# Substitutions in a minibinder against a small secreted protein

The target is a small secreted protein, or possibly one domain of it.

Target sequence: MLPSTLTLLSLALSAVAQLSNLTTPNLNLTALSARDGESTLECWQLANPFQQTTESGITGSLQLSLGELANASYSVVPARFDGGFHHAPAFQYVLFISGLVHISLYKGKDEAWIQGGKYGLIIAADTADRTTHGHLTRYPSAADTVAVSLPIKDRDGFKYSVLHQGPCTEDEVVGL

Starting binder: MGQVPIPKELQAEFPDEEIADLHEAFVAKGMRSTAKRFYKNYKAFLETVDEDSLDEEGREVYRRFLAFFREKAQ

This is the structural model for those sequences.
Amino acid sequence: MLPSTLTLLSLALSAVAQLSNLTTPNLNLTALSARDGESTLECWQLANPFQQTTESGITGSLQLSLGELANASYSVVPARFDGGFHHAPAFQYVLFISGLVHISLYKGKDEAWIQGGKYGLIIAADTADRTTHGHLTRYPSAADTVAVSLPIKDRDGFKYSVLHQGPCTEDEVVGL
Amino acid sequence: MGQVPIPKELQAEFPDEEIADLHEAFVAKGMRSTAKRFYKNYKAFLETVDEDSLDEEGREVYRRFLAFFREKAQ
Repeated sequence: MLPSTLTLLSLALSAVAQLSNLTTPNLNLTALSARDGESTLECWQLANPFQQTTESGITGSLQLSLGELANASYSVVPARFDGGFHHAPAFQYVLFISGLVHISLYKGKDEAWIQGGKYGLIIAADTADRTTHGHLTRYPSAADTVAVSLPIKDRDGFKYSVLHQGPCTEDEVVGL
Repeated sequence: MGQVPIPKELQAEFPDEEIADLHEAFVAKGMRSTAKRFYKNYKAFLETVDEDSLDEEGREVYRRFLAFFREKAQ
């Protein structure tokens, strides 16, 4: 007794749908955070997973809402620039578009090298009300670094889990 | 070890600008996996890297690293 083509197709479509739901990833981002009055680096997993969108032009693509954002800014940081210690000006996403950016801390040994582009999105949450010294950013690239800052309106409602101390690993950010 | 896994030993020997130049040379050639292997095993890697897979700036930085490690190994 051979199964029909429609039966095989139905089973295959059901298996694909279940595998898609089981493998829908969460976004992992390196975050500047605070502990005991000093800035830290952590790896955050955002609470809402990606979903396949029905949006025209990208139907079936993985999409995650980044939520309601305040006024964004576009910055051009000169080549070979030392930004010094500073606080996050707001709880915000920062997207580094180009270059290699080096983030280090006043206290502790954690640091992060962030390559702009695909993996250039981080969260900065170490605002002046939470840390004394902030974090140190250096922009050692031979060309200007372009960054977009995207303040997050609802800090209290922003849901995440801390995967570990220190920045995300390459595999954690690639594992989308 | 972060998103780009630059070892602290390499940071102790070279300024951030030279590290960035090397990394961006790898990236410009689509050699991100090679860069990762270099940072994890860079002393042994310097003896085996294919200079022809680097651009002109990458070859210059590579030769600078190679000369440095040959000097330190004596």

All structures and effects on binding described here are computed, not measured.

## Step 1: G2T

What happens when Gly2, in the binder's N-terminal loop, becomes threonine?

Result: G2T is predicted to impair binding. Gly2 only grazes the target's Pro167 to Glu170, and with threonine the complex cannot be modelled reliably. A branched side chain may crowd that stretch or restrict a backbone that needs glycine's flexibility.

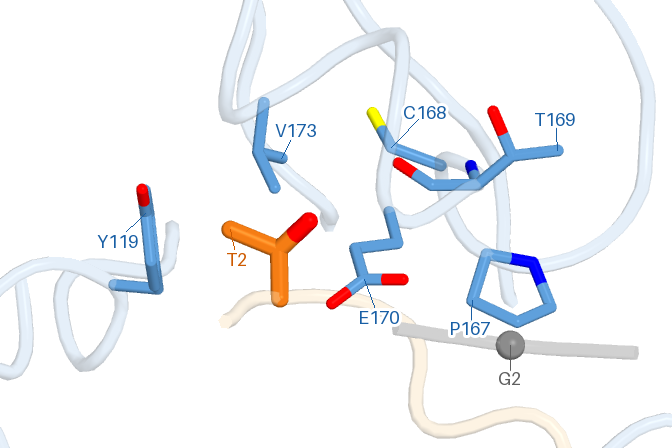
G2T overlaid on the earlier pose near target Pro167 to Glu170, with the old side chain gray, the new one orange and target residues blue. Throughout, dashed lines are the polar contacts of just the one model drawn; a bond that most other predictions lack is treated as absent in the text.

## Step 2: D21K

How does the binder respond to lysine in place of Asp21, in its second helix?

Result: Predicted affinity falls sharply. Asp21 forms a salt bridge with the target's Arg80, whereas the variant has no dependable binding position. Reversing the charge probably turns attraction into repulsion.

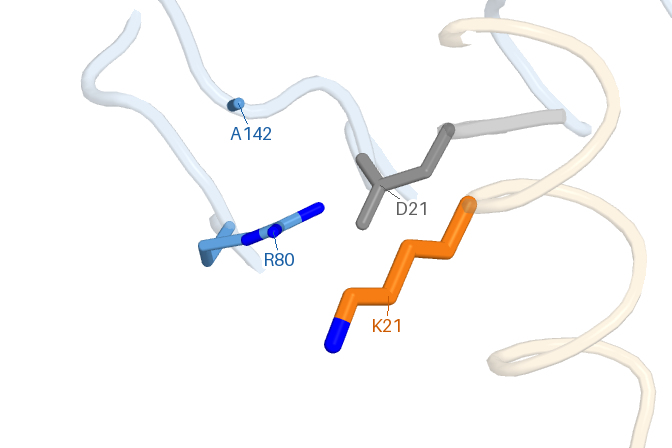
D21K overlaid on the earlier pose, with target Arg80 and Ala142.

## Step 3: E17V

What does valine do at Glu17, also in the binder's second helix?

Result: The substitution is predicted to be strongly deleterious. Glu17 lies against the target's Arg80 and Pro140; with valine, the binder's placement is uncertain. Even without a salt bridge, a long acidic side chain may suit the neighbourhood of an arginine better than a short nonpolar one.

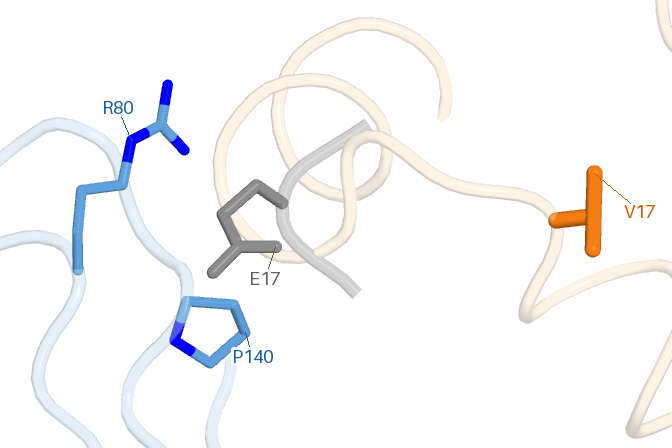
E17V overlaid on the earlier pose, with target Arg80 and Pro140.

## Step 4: A20Q

What follows if Ala20, in the same binder helix, becomes glutamine?

Result: A20Q is predicted to impair binding severely. The alanine methyl group nestles against the target's Leu100 and Pro140, and no reliable complex emerges with glutamine. This nonpolar spot probably lacks room for a long, polar side chain.

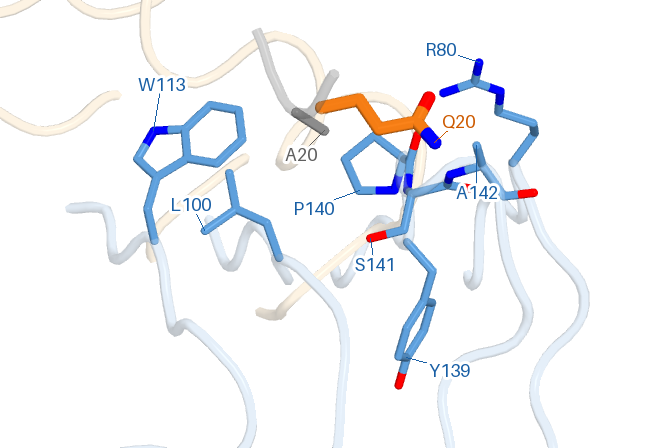
A20Q overlaid on the earlier pose, with target residues including Leu100, Trp113 and Pro140.

## Step 5: I19R

How does arginine compare with Ile19 in the binder's second helix?

Result: Predicted affinity falls a long way. Ile19 rests on the target's Trp113, while the arginine variant cannot be placed with confidence. Arginine can stack on aromatic rings, but here it likely brings a charge into a contact that works by excluding water.

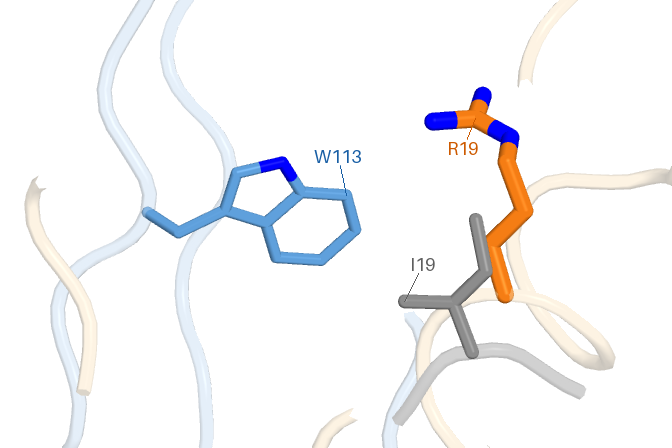
I19R beside target Trp113.

## Step 6: E24R

What is the effect of arginine at Glu24, further along that helix?

Result: E24R is predicted to be highly deleterious. Glu24 hydrogen-bonds to the target's Ser141 and to the backbone of its Leu100; the variant's binding position is unresolved. Carboxylates accept hydrogen bonds and arginine donates them, so it probably cannot serve the same partners.

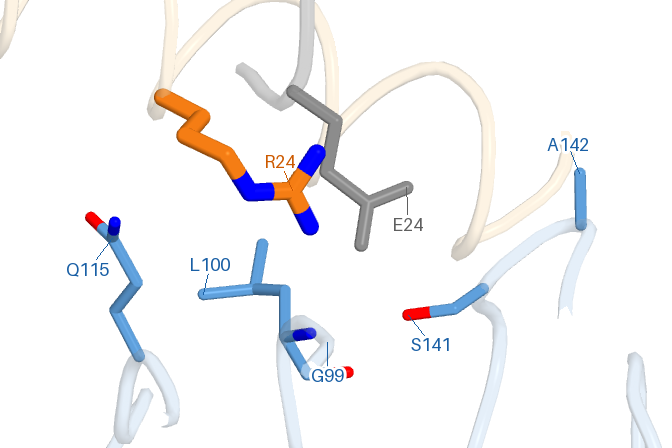
E24R overlaid on the earlier pose, with target residues including Leu100 and Ser141.

## Step 7: D16I

What happens if isoleucine replaces Asp16, early in the binder's second helix?

Result: The substitution is predicted to impair binding greatly. Asp16 hydrogen-bonds to the target's His102 and touches its Trp113 and Pro140. Isoleucine gives no trustworthy model of the complex. It could in principle suit those rings, but cannot hydrogen-bond to the histidine, which may be the decisive loss.

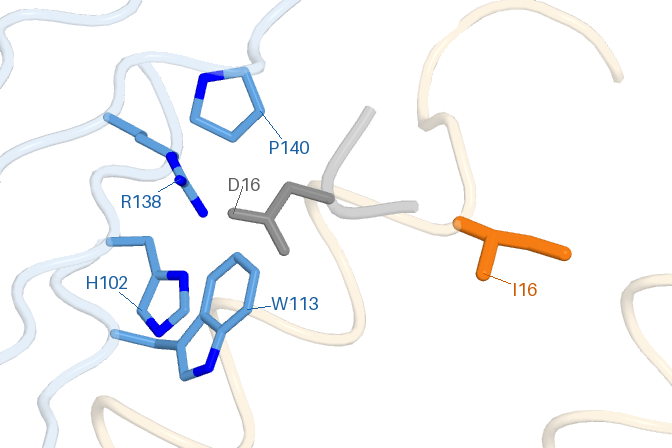
D16I overlaid on the earlier pose, with target His102, Trp113, Arg138 and Pro140.

## Step 8: A20V

How does valine fare at the binder's Ala20?

Result: Predicted affinity falls, though less than with glutamine. Alanine's fit against target Leu100 and Pro140 again gives way to an uncertain placement. Valine is nonpolar, so size is the likely problem common to both variants; its branching is also less favorable in a helix.

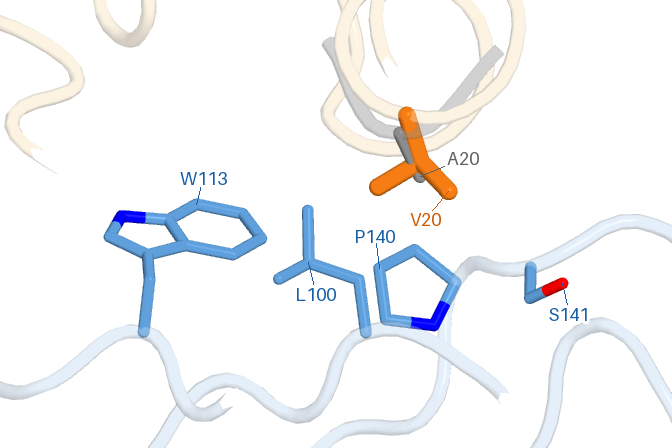
A20V among target Leu100, Trp113, Pro140 and Ser141.

## Step 9: E17L

What does leucine do in place of the binder's Glu17?

Result: E17L is predicted to be strongly deleterious. No reliable arrangement replaces the one in which glutamate meets target Arg80 and Pro140. Leucine is longer than valine and well suited to helices, so the shared loss of the carboxylate near Arg80 is the more plausible cause.

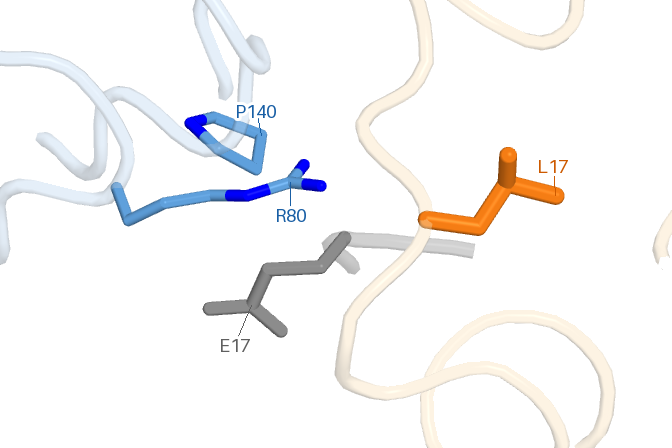
E17L overlaid on the earlier pose, with target Arg80 and Pro140.

## Step 10: E57K

What follows when Glu57, in the binder's fourth helix, becomes lysine?

Result: E57K is predicted to improve binding and is carried forward. Glu57 has no persistent contact with the target, and Lys57 sits near the target's Arg80, a pairing of like charges that would normally be unfavorable. Elsewhere, binder Gln11 gains a hydrogen bond to target Trp113, and binder Lys36 loses its salt bridge to target Glu170. These contacts do not clearly explain the gain.

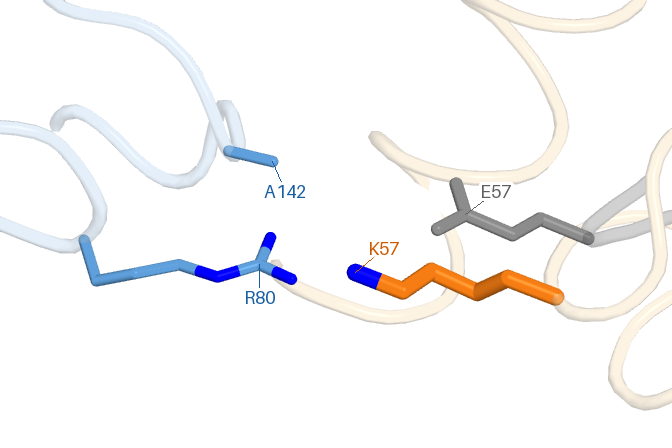
E57K near target Arg80 and Ala142, with the old binder overlaid on the new pose.

## Step 11: D16S

With E57K in place, what does serine do at the binder's Asp16?

Result: Predicted affinity falls steeply relative to the best design so far. Asp16 hydrogen-bonds to target His102 and fits against that residue, Trp113 and Pro140, but serine leaves the binding position in doubt. Together with the isoleucine variant, this suggests that the site needs aspartate's reach and charge, which a short hydroxyl cannot supply.

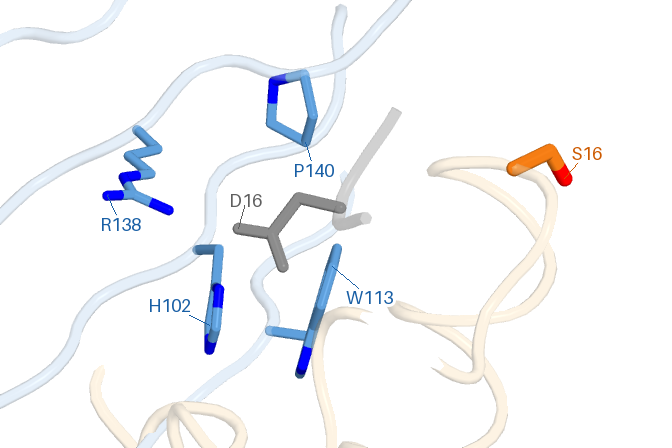
D16S overlaid on the earlier pose, with target His102, Trp113, Arg138 and Pro140.

## Step 12: Y42H

How does histidine compare with Tyr42 in the binder's third helix?

Result: The substitution is predicted to be beneficial, making Y42H/E57K the best design so far. Neither side chain has lasting contact with the target. Binder Lys8 now leans against target Glu111 and binder Lys36 regains its salt bridge to target Glu170, while the hydrogen bond from binder Gln11 to target Trp113 disappears. The effect is presumably indirect, perhaps through the binder's own fold.

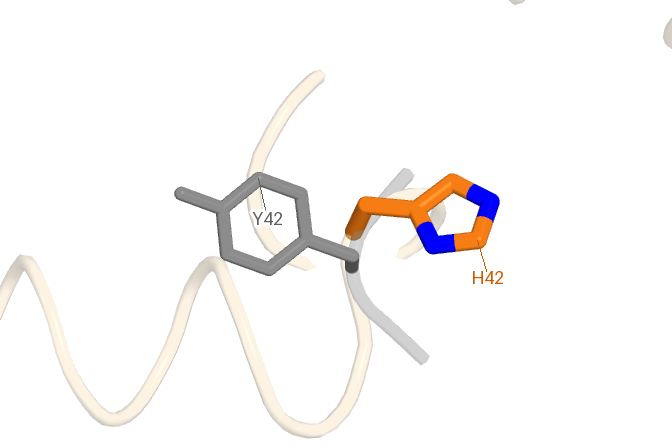
Y42H, with no target residue near enough to be drawn.

## Step 13: V4I

What happens when Val4, in the binder's N-terminal loop, becomes isoleucine?

Result: V4I is predicted to impair binding. Val4 touches the target's Leu100 and Trp113 and makes a backbone-to-backbone hydrogen bond with the latter. Ile4 keeps both interactions with Trp113 but meets the target's Gln115 instead of Leu100. The extra carbon seems to trade a good nonpolar partner for a more polar one.

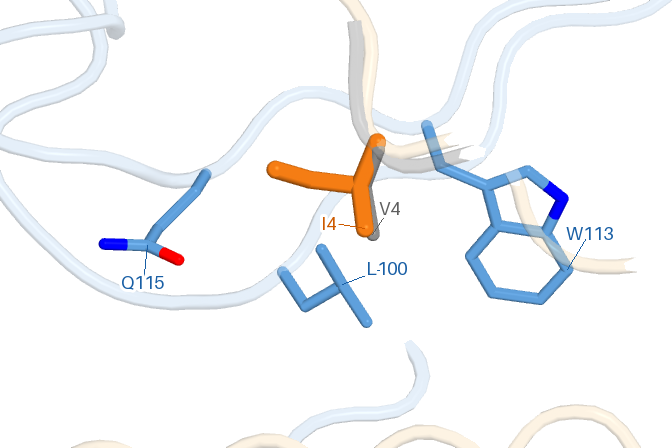
V4I beside target Leu100, Trp113 and Gln115.

## Step 14: Q3H

What is the effect of histidine at the neighbouring binder residue, Gln3?

Result: Predicted affinity falls. Both side chains touch the target's Ile114 and hydrogen-bond to its Thr30 and the backbone of its Tyr119. His3 also presses against Thr30, but loses Gln3's contact with target Val173 and its backbone-to-backbone hydrogen bond with target Cys168. The rigid ring may shift the loop away from the target's C-terminal region.

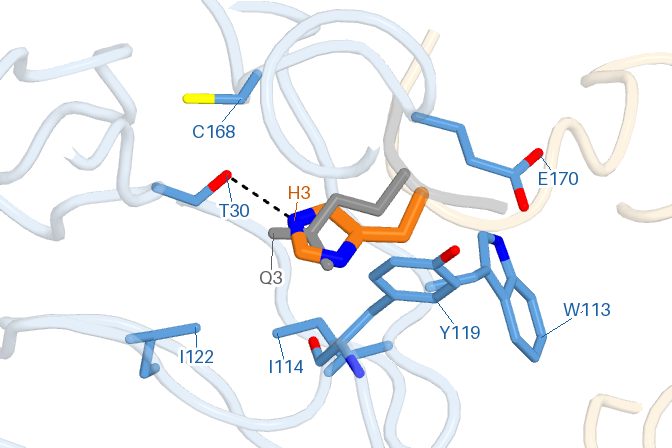
Q3H among target residues including Thr30, Ile114, Tyr119 and Cys168.

## Step 15: E24R

How does arginine at the binder's Glu24 fare in the Y42H/E57K background?

Result: E24R is again predicted to be highly deleterious. This time the complex can be modelled: Arg24 brushes the target's Ala143, and glutamate's hydrogen bonds to target Ser141 and the Leu100 backbone are gone. Binder Val4 and Ala20 both lose touch with Leu100, and binder Gln3 loses its backbone bond to target Cys168. Glu24 thus appears to help seat the wider interface.

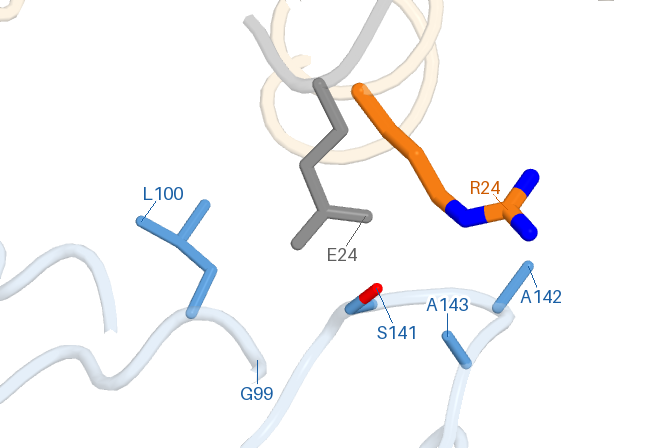
E24R with target residues including Leu100, Ser141 and Ala143.

## Step 16: M31Y

What does tyrosine do at Met31, in a loop after the binder's second helix?

Result: M31Y is predicted to improve binding greatly and joins the best design so far. Neither methionine nor tyrosine makes sustained contact with the target. Binder Lys57 is no longer close to target Arg80, which may ease repulsion, while binder Lys36 loses its salt bridge to target Glu170. The contacts hardly account for so large a gain; tyrosine may steady the binder itself.

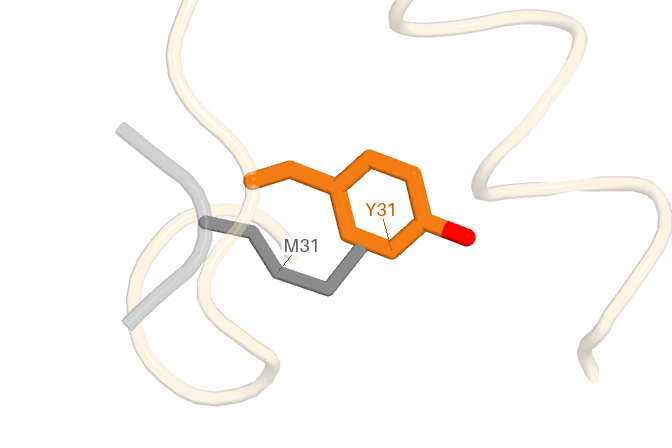
M31Y, with no target residue within drawing distance.

## Step 17: H23Q

What follows when His23, in the binder's second helix, becomes glutamine?

Result: Predicted affinity falls sharply, so His23 stays. Glutamine, like histidine, lies against the target's Leu100 and hydrogen-bonds to its Gln115, so the contacts leave the drop unexplained. Possibly the flat, rigid ring covers Leu100 better than a flexible amide does.

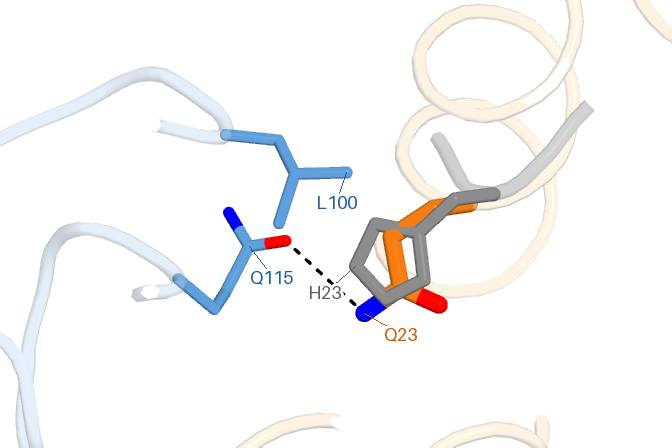
H23Q beside target Leu100 and Gln115.

## The resulting design

The best design overall is M31Y/Y42H/E57K. Its interface is modelled with confidence, and its predicted binding is far better than that of the starting binder.

Final sequence: MGQVPIPKELQAEFPDEEIADLHEAFVAKGYRSTAKRFYKNHKAFLETVDEDSLDEKGREVYRRFLAFFREKAQ

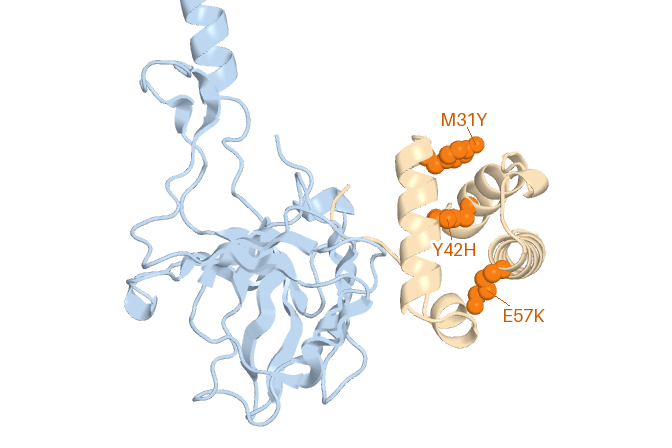
The whole final complex, with the target pale blue, the binder pale orange and side chains that differ from the start as orange spheres.

## What this target wants from a binder

The predictions favor an interface carried by the binder's N-terminal region and second helix, covering the target's Leu100, Trp113 and Pro140. Its nonpolar centre calls for a close fit: valine at binder position 4, isoleucine at 19 and alanine at 20, with histidine at 23 against Leu100 and Gln115. At the N-terminus, Gly2 and Gln3 are preferred, the latter ending up against target Ile114 and Cys168. Binder Ile6 and Gln11 also touch Trp113, and Lys8 and Gln11 engage target Glu111, though these positions are untested.

Around that centre, the predictions favor acidic binder side chains: Asp16 for target His102, Glu17 and Asp21 beside Arg80, and Glu24 for Ser141. They disfavor positive charge at binder positions 19, 21 and 24, valine or leucine at 17, isoleucine or serine at 16, and added bulk at 2, 4 and 20. Even glutamine for His23, which keeps the same partners, is predicted to impair binding.

Every predicted gain comes from a position with no persistent target contact beforehand. The predictions therefore favor keeping the contact residues intact and exploring the rest of the binder, as with Tyr31, His42 and Lys57.